# Substitutions in a minibinder against a HotDog domain protein

The target is a HotDog ACOT-type domain-containing protein from Gammaproteobacteria.

Target sequence: MDVTEDNQPTPDGELALKLIPNRSDTNTHGDISGGWVVAHMDHAAESVASRIAHGRIANVALESVVFLSPIRIGAAVCFYTKLLDIGSSSIRIGIEVWTQNPNEKARRKVVDAVFVYVAIDESGRIRKVPR

Starting binder sequence: LEELVERFNAAAQRVAEAKGDEEIEAAAKEFKRIVKEAKSPAELMEVLRGLRPFPRETRREVLPIAAKFITIKSKKDLGALGDVATDLLRRDPN

In silico complex, binder last:
Amino acid sequence: MDVTEDNQPTPDGELALKLIPNRSDTNTHGDISGGWVVAHMDHAAESVASRIAHGRIANVALESVVFLSPIRIGAAVCFYTKLLDIGSSSIRIGIEVWTQNPNEKARRKVVDAVFVYVAIDESGRIRKVPR
Amino acid sequence: LEELVERFNAAAQRVAEAKGDEEIEAAAKEFKRIVKEAKSPAELMEVLRGLRPFPRETRREVLPIAAKFITIKSKKDLGALGDVATDLLRRDPN
């Protein structure tokens, strides 16, 4: 069991992806675009969900999504995933996105979300998640 | 639209002034109604853009409570929502 420091929040879940965005990933104000963040959230969570489903999945919902802080160019961006629940055919993945600006010790949570996937067969029909 | 914006800001003010969980729960119910009444993700984004320049602490309390009720199926729309939220958080009156 990992130990959390007393009064400093830490990421919840497993580190799935760590990236440093390029200049082309920013909007006109120099903030990292929402599209970039969402695409990588999906990549991180999809990998976990497909492993649990032992096959094909479809994303069916993007829930409880909160953007907490802007992301500046130059920051390292880390995507943490946590399995929240497995239903008969559904898989719910919690995602936390954290950043660390250059030359700063403190990490900051910038996005919190739940992505919901369903297991599908080769025809695209919903199937049960294997035990 | 203007009605939804006014209601959103009134609920946000309620969160800012809340003394206990009952007031937070009342605000959450109003956020839920506002989210359901928005006709599209685009209209919801316009409602959010209408948020008054509350202190950052208040915005950080309000956004998670409102987000509880948001479900988006389009990743493009979620990306756009992220851009709106980023702009709102950059407007710090401090």

All structures, and every verdict on whether a substitution strengthened, weakened or maintained binding, were computed rather than measured.

## Binder helices 4 and 5

The first candidate combined Leu63→Val in binder helix 4 with Leu89→Val in helix 5. Leu63 had no consistent contact with the target, while Leu89 rested against target Leu68. The pair ranked far lower than the starting design, which remained the current lead. No reliable bound arrangement emerged. Valine is shorter than leucine and less suited to helices, so either substitution could have been responsible.

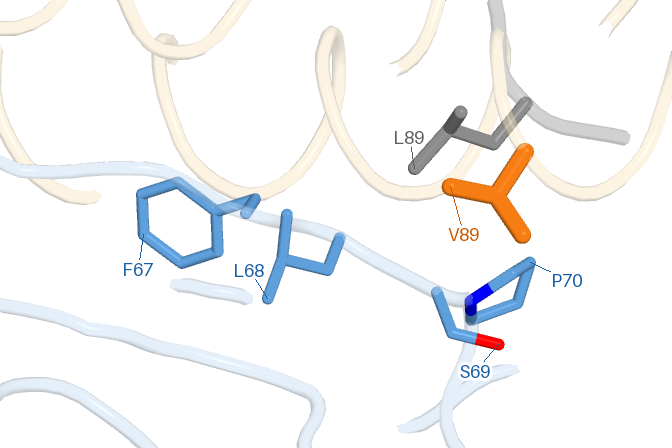
Leu89→Val overlaid on the earlier complex near target Phe67, Leu68, Ser69 and Pro70, with the old side chain gray, the new one orange and target residues blue. Throughout, dashed lines are the polar contacts of just the one model drawn; only those that persist from model to model count as bonds in the text.

Ala67→Ser added a hydroxyl to a helix 4 residue that lay against target Val66. This candidate ranked about level with the current lead and was not kept. The serine formed a hydrogen bond to the backbone of target Val65 in place of the nonpolar contact, apparently an even trade.

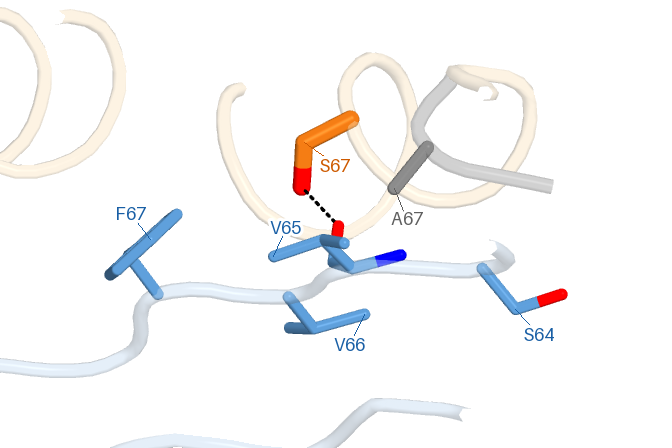
Ala67→Ser beside target Ser64, Val65, Val66 and Phe67.

Lys75→Arg and Leu81→Pro came together in helix 5. Lys75 touched target Val38 and Asn59 and formed a salt bridge with target Asp42, whereas Leu81 only grazed target Phe67. The candidate ranked much lower and was dropped. It could not be placed on the target with confidence. Arginine preserves the positive charge, while proline interrupts a helix's backbone hydrogen bonding, so proline is the likelier cause, although neither was tested alone.

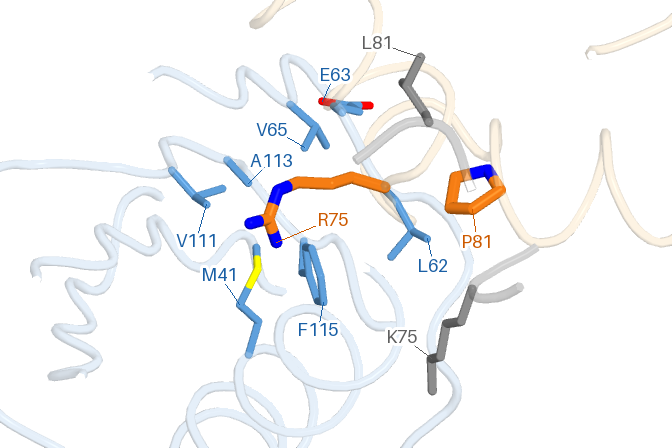
Lys75→Arg and Leu81→Pro overlaid on the earlier complex, with target residues including Met41, Leu62, Val65 and Phe115.

Pro64→Lys replaced a helix 4 proline that contacted target Val66. Ranking higher, this candidate became the current lead. The lysine kept that contact and also reached target Leu68. Its long hydrocarbon stem can lie across nonpolar side chains while its charged tip stays in water, which may explain the gain. Removing proline may also have steadied the helix.

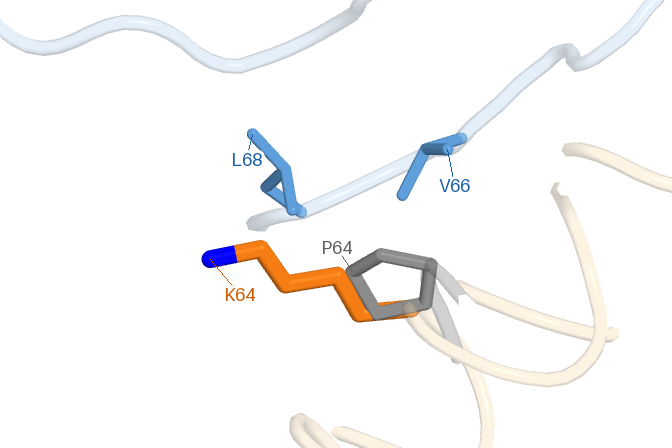
Pro64→Lys with target Val66 and Leu68.

The next candidate added Ala67→Gly and Leu78→Ser. Ala67 touched target Val66, and Leu78, in helix 5, sat in a hydrophobic patch formed by target Val38, Leu62, Val65, Phe67 and Phe115. The combination ranked higher, and both substitutions were carried forward.

Gly67 made a backbone-to-backbone hydrogen bond with target Val65, binder Lys68 gained a backbone hydrogen bond to target Ser64, and binder Leu81 met target Val65. However, Ser78 retained only target Val38, and binder Ile72 stopped packing against target Leu62. Perhaps glycine let the backbones approach closely enough to outweigh the lost packing, but the two effects were not separated.

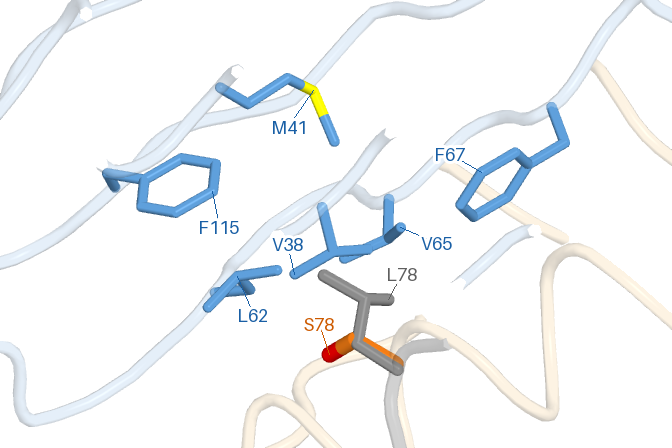
Leu78→Ser among target Val38, Met41, Leu62, Val65, Phe67 and Phe115.

Leu63→Thr altered a helix 4 residue that now brushed target Val66 and Phe67. It ranked lower, leaving the current lead in place. Threonine kept only a faint contact with target Phe67, a difference too small to explain much. Like the valine tried here earlier, it branches close to the backbone and may have supported the helix less well.

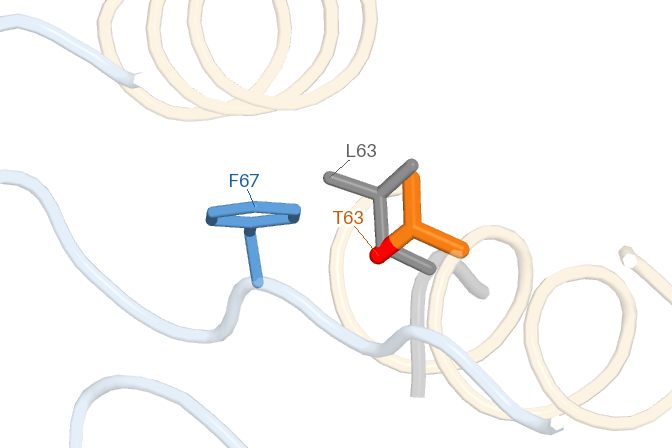
Leu63→Thr near target Phe67.

## The binder loop and its flanking helices

Ile72→Gly removed a side chain from the loop between helices 4 and 5, where the backbone of Ile72 was hydrogen-bonded to that of target Leu62. The candidate ranked far lower and was set aside. That bond survived, and new contacts appeared with target Ser33, Leu62 and Ser64. Yet binder Gly67 and Lys68 lost their backbone hydrogen bonds, and Lys64 parted from target Leu68. A more flexible loop may have let helix 4 slip.

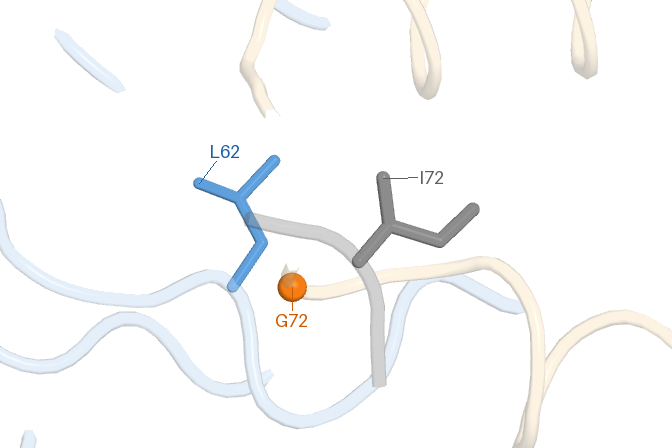
Ile72→Gly next to target Leu62.

Leu63→Gln was paired with Asp83→Glu. Leu63 lightly touched target Val66 and Phe67, while Asp83, in helix 5, hydrogen-bonded to the backbone of target Gly34. This pair ranked much lower than the current lead and was discarded. No dependable complex was predicted. The longer glutamate may have misplaced the hydrogen-bonding group, or position 63 may need a nonpolar, helix-friendly residue.

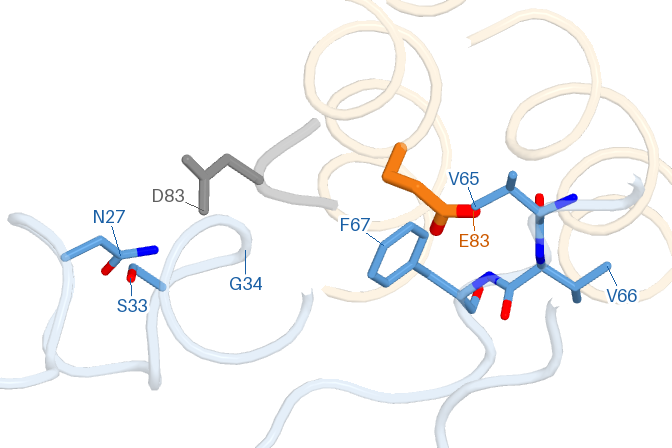
Asp83→Glu overlaid on the earlier complex, with target residues including Asn27, Ser33, Gly34 and Phe67.

Lys68→Glu and Ile70→Glu introduced negative charges where helix 4 meets the loop. Both original residues made backbone hydrogen bonds with target Ser64. The result ranked far lower, so the current lead stood. Its position on the target was uncertain. Possible causes include repulsion from nearby target Glu63 and the loss of a hydrophobic side chain supporting the loop.

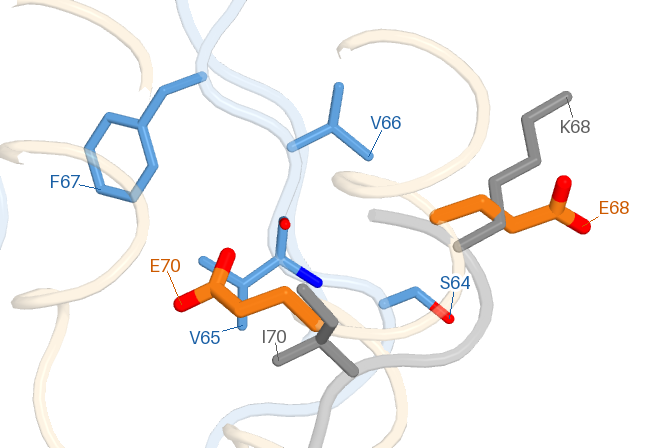
Lys68→Glu and Ile70→Glu overlaid on the earlier complex beside target Ser64, Val65, Val66 and Phe67.

Ile72→Pro changed the loop residue paired with the backbone of target Leu62. It ranked much lower and was not retained. The prediction gave no trustworthy binding arrangement. Proline lacks an amide hydrogen and restricts backbone angles, either of which could prevent pairing with a target strand.

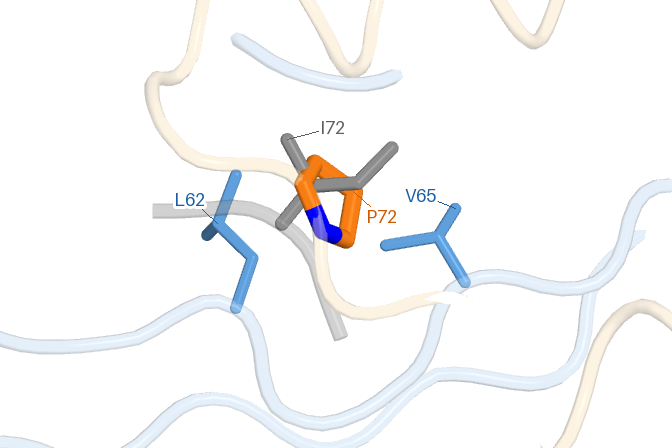
Ile72→Pro with target Leu62 and Val65.

## The target's hydrophobic patch

Ile70→Val shortened a loop side chain, and in the same candidate Ser78→Leu restored the starting residue in helix 5. Ile70 shared a backbone hydrogen bond with target Ser64, and Ser78 touched only target Val38. Together they ranked higher and became the current lead.

Val70 preserved the backbone bond, while Leu78 again reached target Leu62, Val65, Phe67 and Phe115 as well as Val38. Binder Ile72 recovered its packing against target Leu62, though Leu81 lost contact with target Val65. Covering the hydrophobic patch again is a plausible explanation, but the valine's share is unknown.

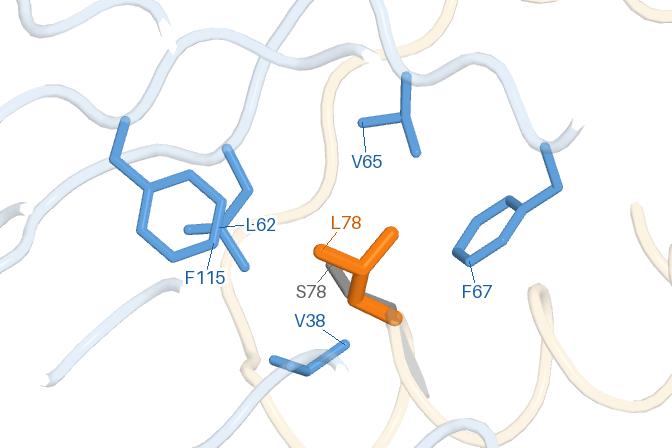
Ser78→Leu among target Val38, Leu62, Val65, Phe67 and Phe115.

Leu78→Phe then put an aromatic ring in place of the leucine occupying that patch. This candidate ranked higher and took over as the current lead. Phenylalanine kept the contacts with target Val38, Leu62, Val65 and Phe67, gave up target Phe115, and reached target Met41 and Ala113. Binder Val70 also settled against target Val65. The larger side chain probably filled the space more completely and buried more nonpolar surface.

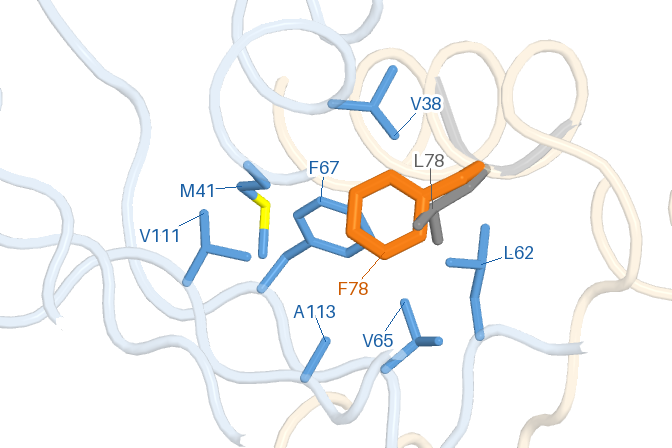
Leu78→Phe with target Val38, Met41, Leu62, Val65, Phe67, Val111 and Ala113.

## Backbone pairing and charged contacts around the patch

Gly67→Ser was combined with Ile72→Leu. Gly67 bonded to the backbone of target Val65, and Ile72 both bonded to and leaned against target Leu62. The candidate ranked far lower, and neither substitution was kept.

Leu72 maintained both interactions, but Ser67 traded its backbone bond for contact with target Val66. Binder Lys68 lost its bond to target Ser64, and packing was lost between Val70 and target Val65 and between Arg60 and target Leu68, although Phe78 gained target Phe115. Serine had matched alanine earlier, so any side chain here may hold the backbones apart. An effect of Leu72 cannot be excluded.

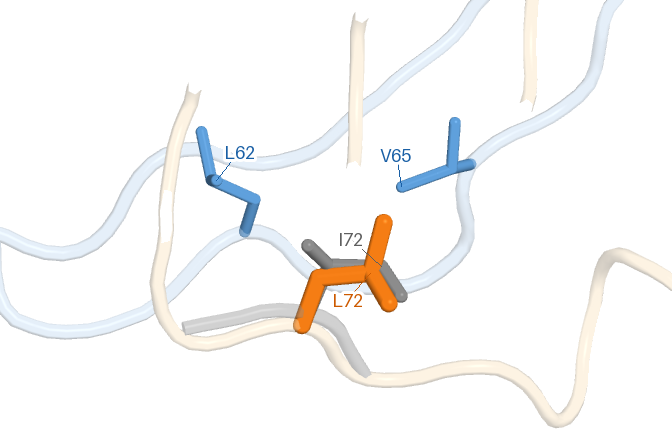
Ile72→Leu beside target Leu62 and Val65.

Arg90→Trp replaced a helix 5 residue that formed a salt bridge with target Asp31 and touched target Pro70, while lying near the like charge of target Arg72. It ranked much lower, and the current lead was unchanged. Tryptophan still touched target Pro70 but could not form the bridge. Binder Arg60 and Leu89 also lost their packing with target Leu68 and Ser69, respectively. The salt bridge seems to have mattered more than any relief from repulsion.

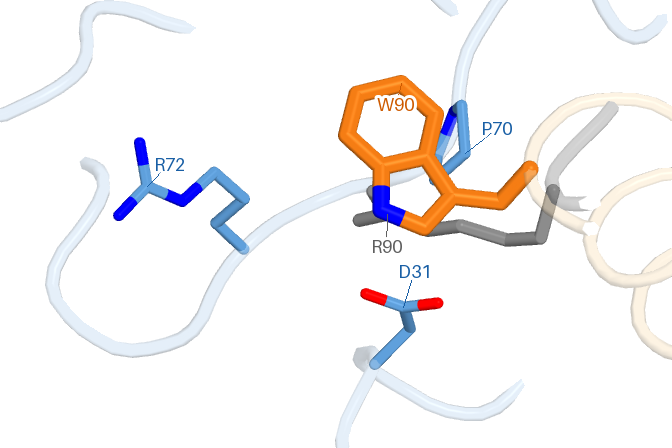
Arg90→Trp with target Asp31, Pro70 and Arg72.

Val70→Arg put a long, charged side chain at a loop position that bonded to the backbone of target Ser64 and contacted target Val65. Ranking far lower, it was rejected. Arg70 made no lasting contact with the target. Binder Lys68 lost its bond to target Ser64, and Thr71 and Arg60 lost their packing with target Glu63 and Leu68, respectively. Arginine probably could not be accommodated where the chains run so close.

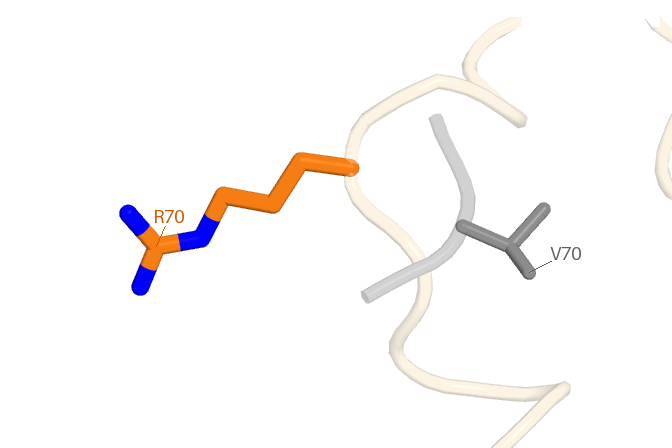
Val70→Arg with the earlier binder overlaid on the new arrangement, and no target residue near enough to be drawn.

Thr71→Trp enlarged a loop residue that lay against target Glu63. This candidate ranked much lower than the current lead and was not adopted. The tryptophan contacted target Ala61 instead, while binder Phe78 gained target Phe115 and Leu89 lost target Ser69. The bulky ring may have shifted the binder, though these contacts do not readily explain so large a drop.

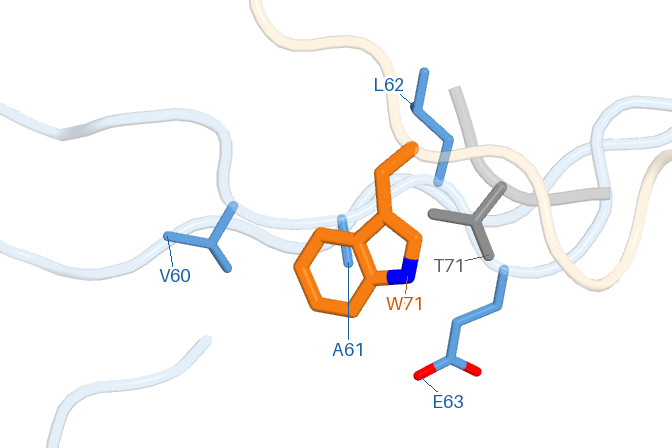
Thr71→Trp alongside target Val60, Ala61, Leu62 and Glu63.

## The whole interface

The best design was the candidate that introduced Leu78→Phe, which also carried Pro64→Lys, Ala67→Gly and Ile70→Val. It ranked far higher than the start, and its interface was predicted with confidence.

Final binder sequence: LEELVERFNAAAQRVAEAKGDEEIEAAAKEFKRIVKEAKSPAELMEVLRGLRPFPRETRREVLKIAGKFVTIKSKKDFGALGDVATDLLRRDPN

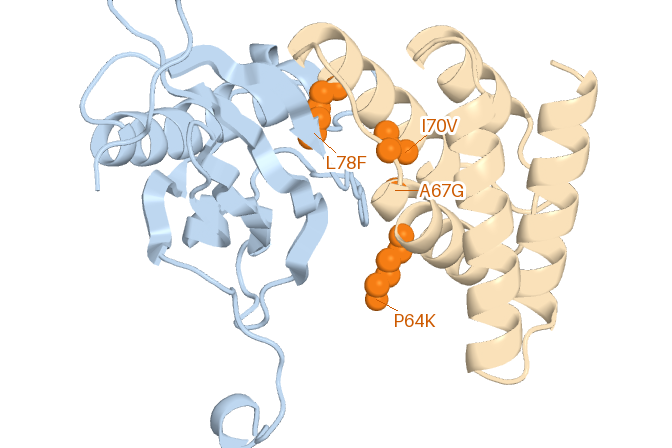
The final complex, with the target pale blue, the binder pale orange and side chains that differ from the start as orange spheres.

The predictions favor a large hydrophobic side chain at binder position 78, with phenylalanine preferred over leucine, facing target Val38, Met41, Leu62, Val65 and Phe67. They also favor backbone hydrogen bonds from binder positions 67, 68, 70 and 72 to target Leu62, Ser64 and Val65. That pairing appeared best supported by glycine at 67, a compact nonpolar residue at 70 and isoleucine at 72.

Around this center, the favored binder has lysine at 64 lying across target Val66 and Leu68, and arginine at 90 paired with target Asp31. It also retains Lys75 opposite target Asp42, Asp83 at target Gly34 and Leu89 against target Leu68, although these were never varied alone.

The predictions argue against glycine or proline at binder position 72, a charge at 70, a bulky ring at 71, and giving up the salt bridge at 90. They also favor keeping leucine at 63, despite its slight contact with the target.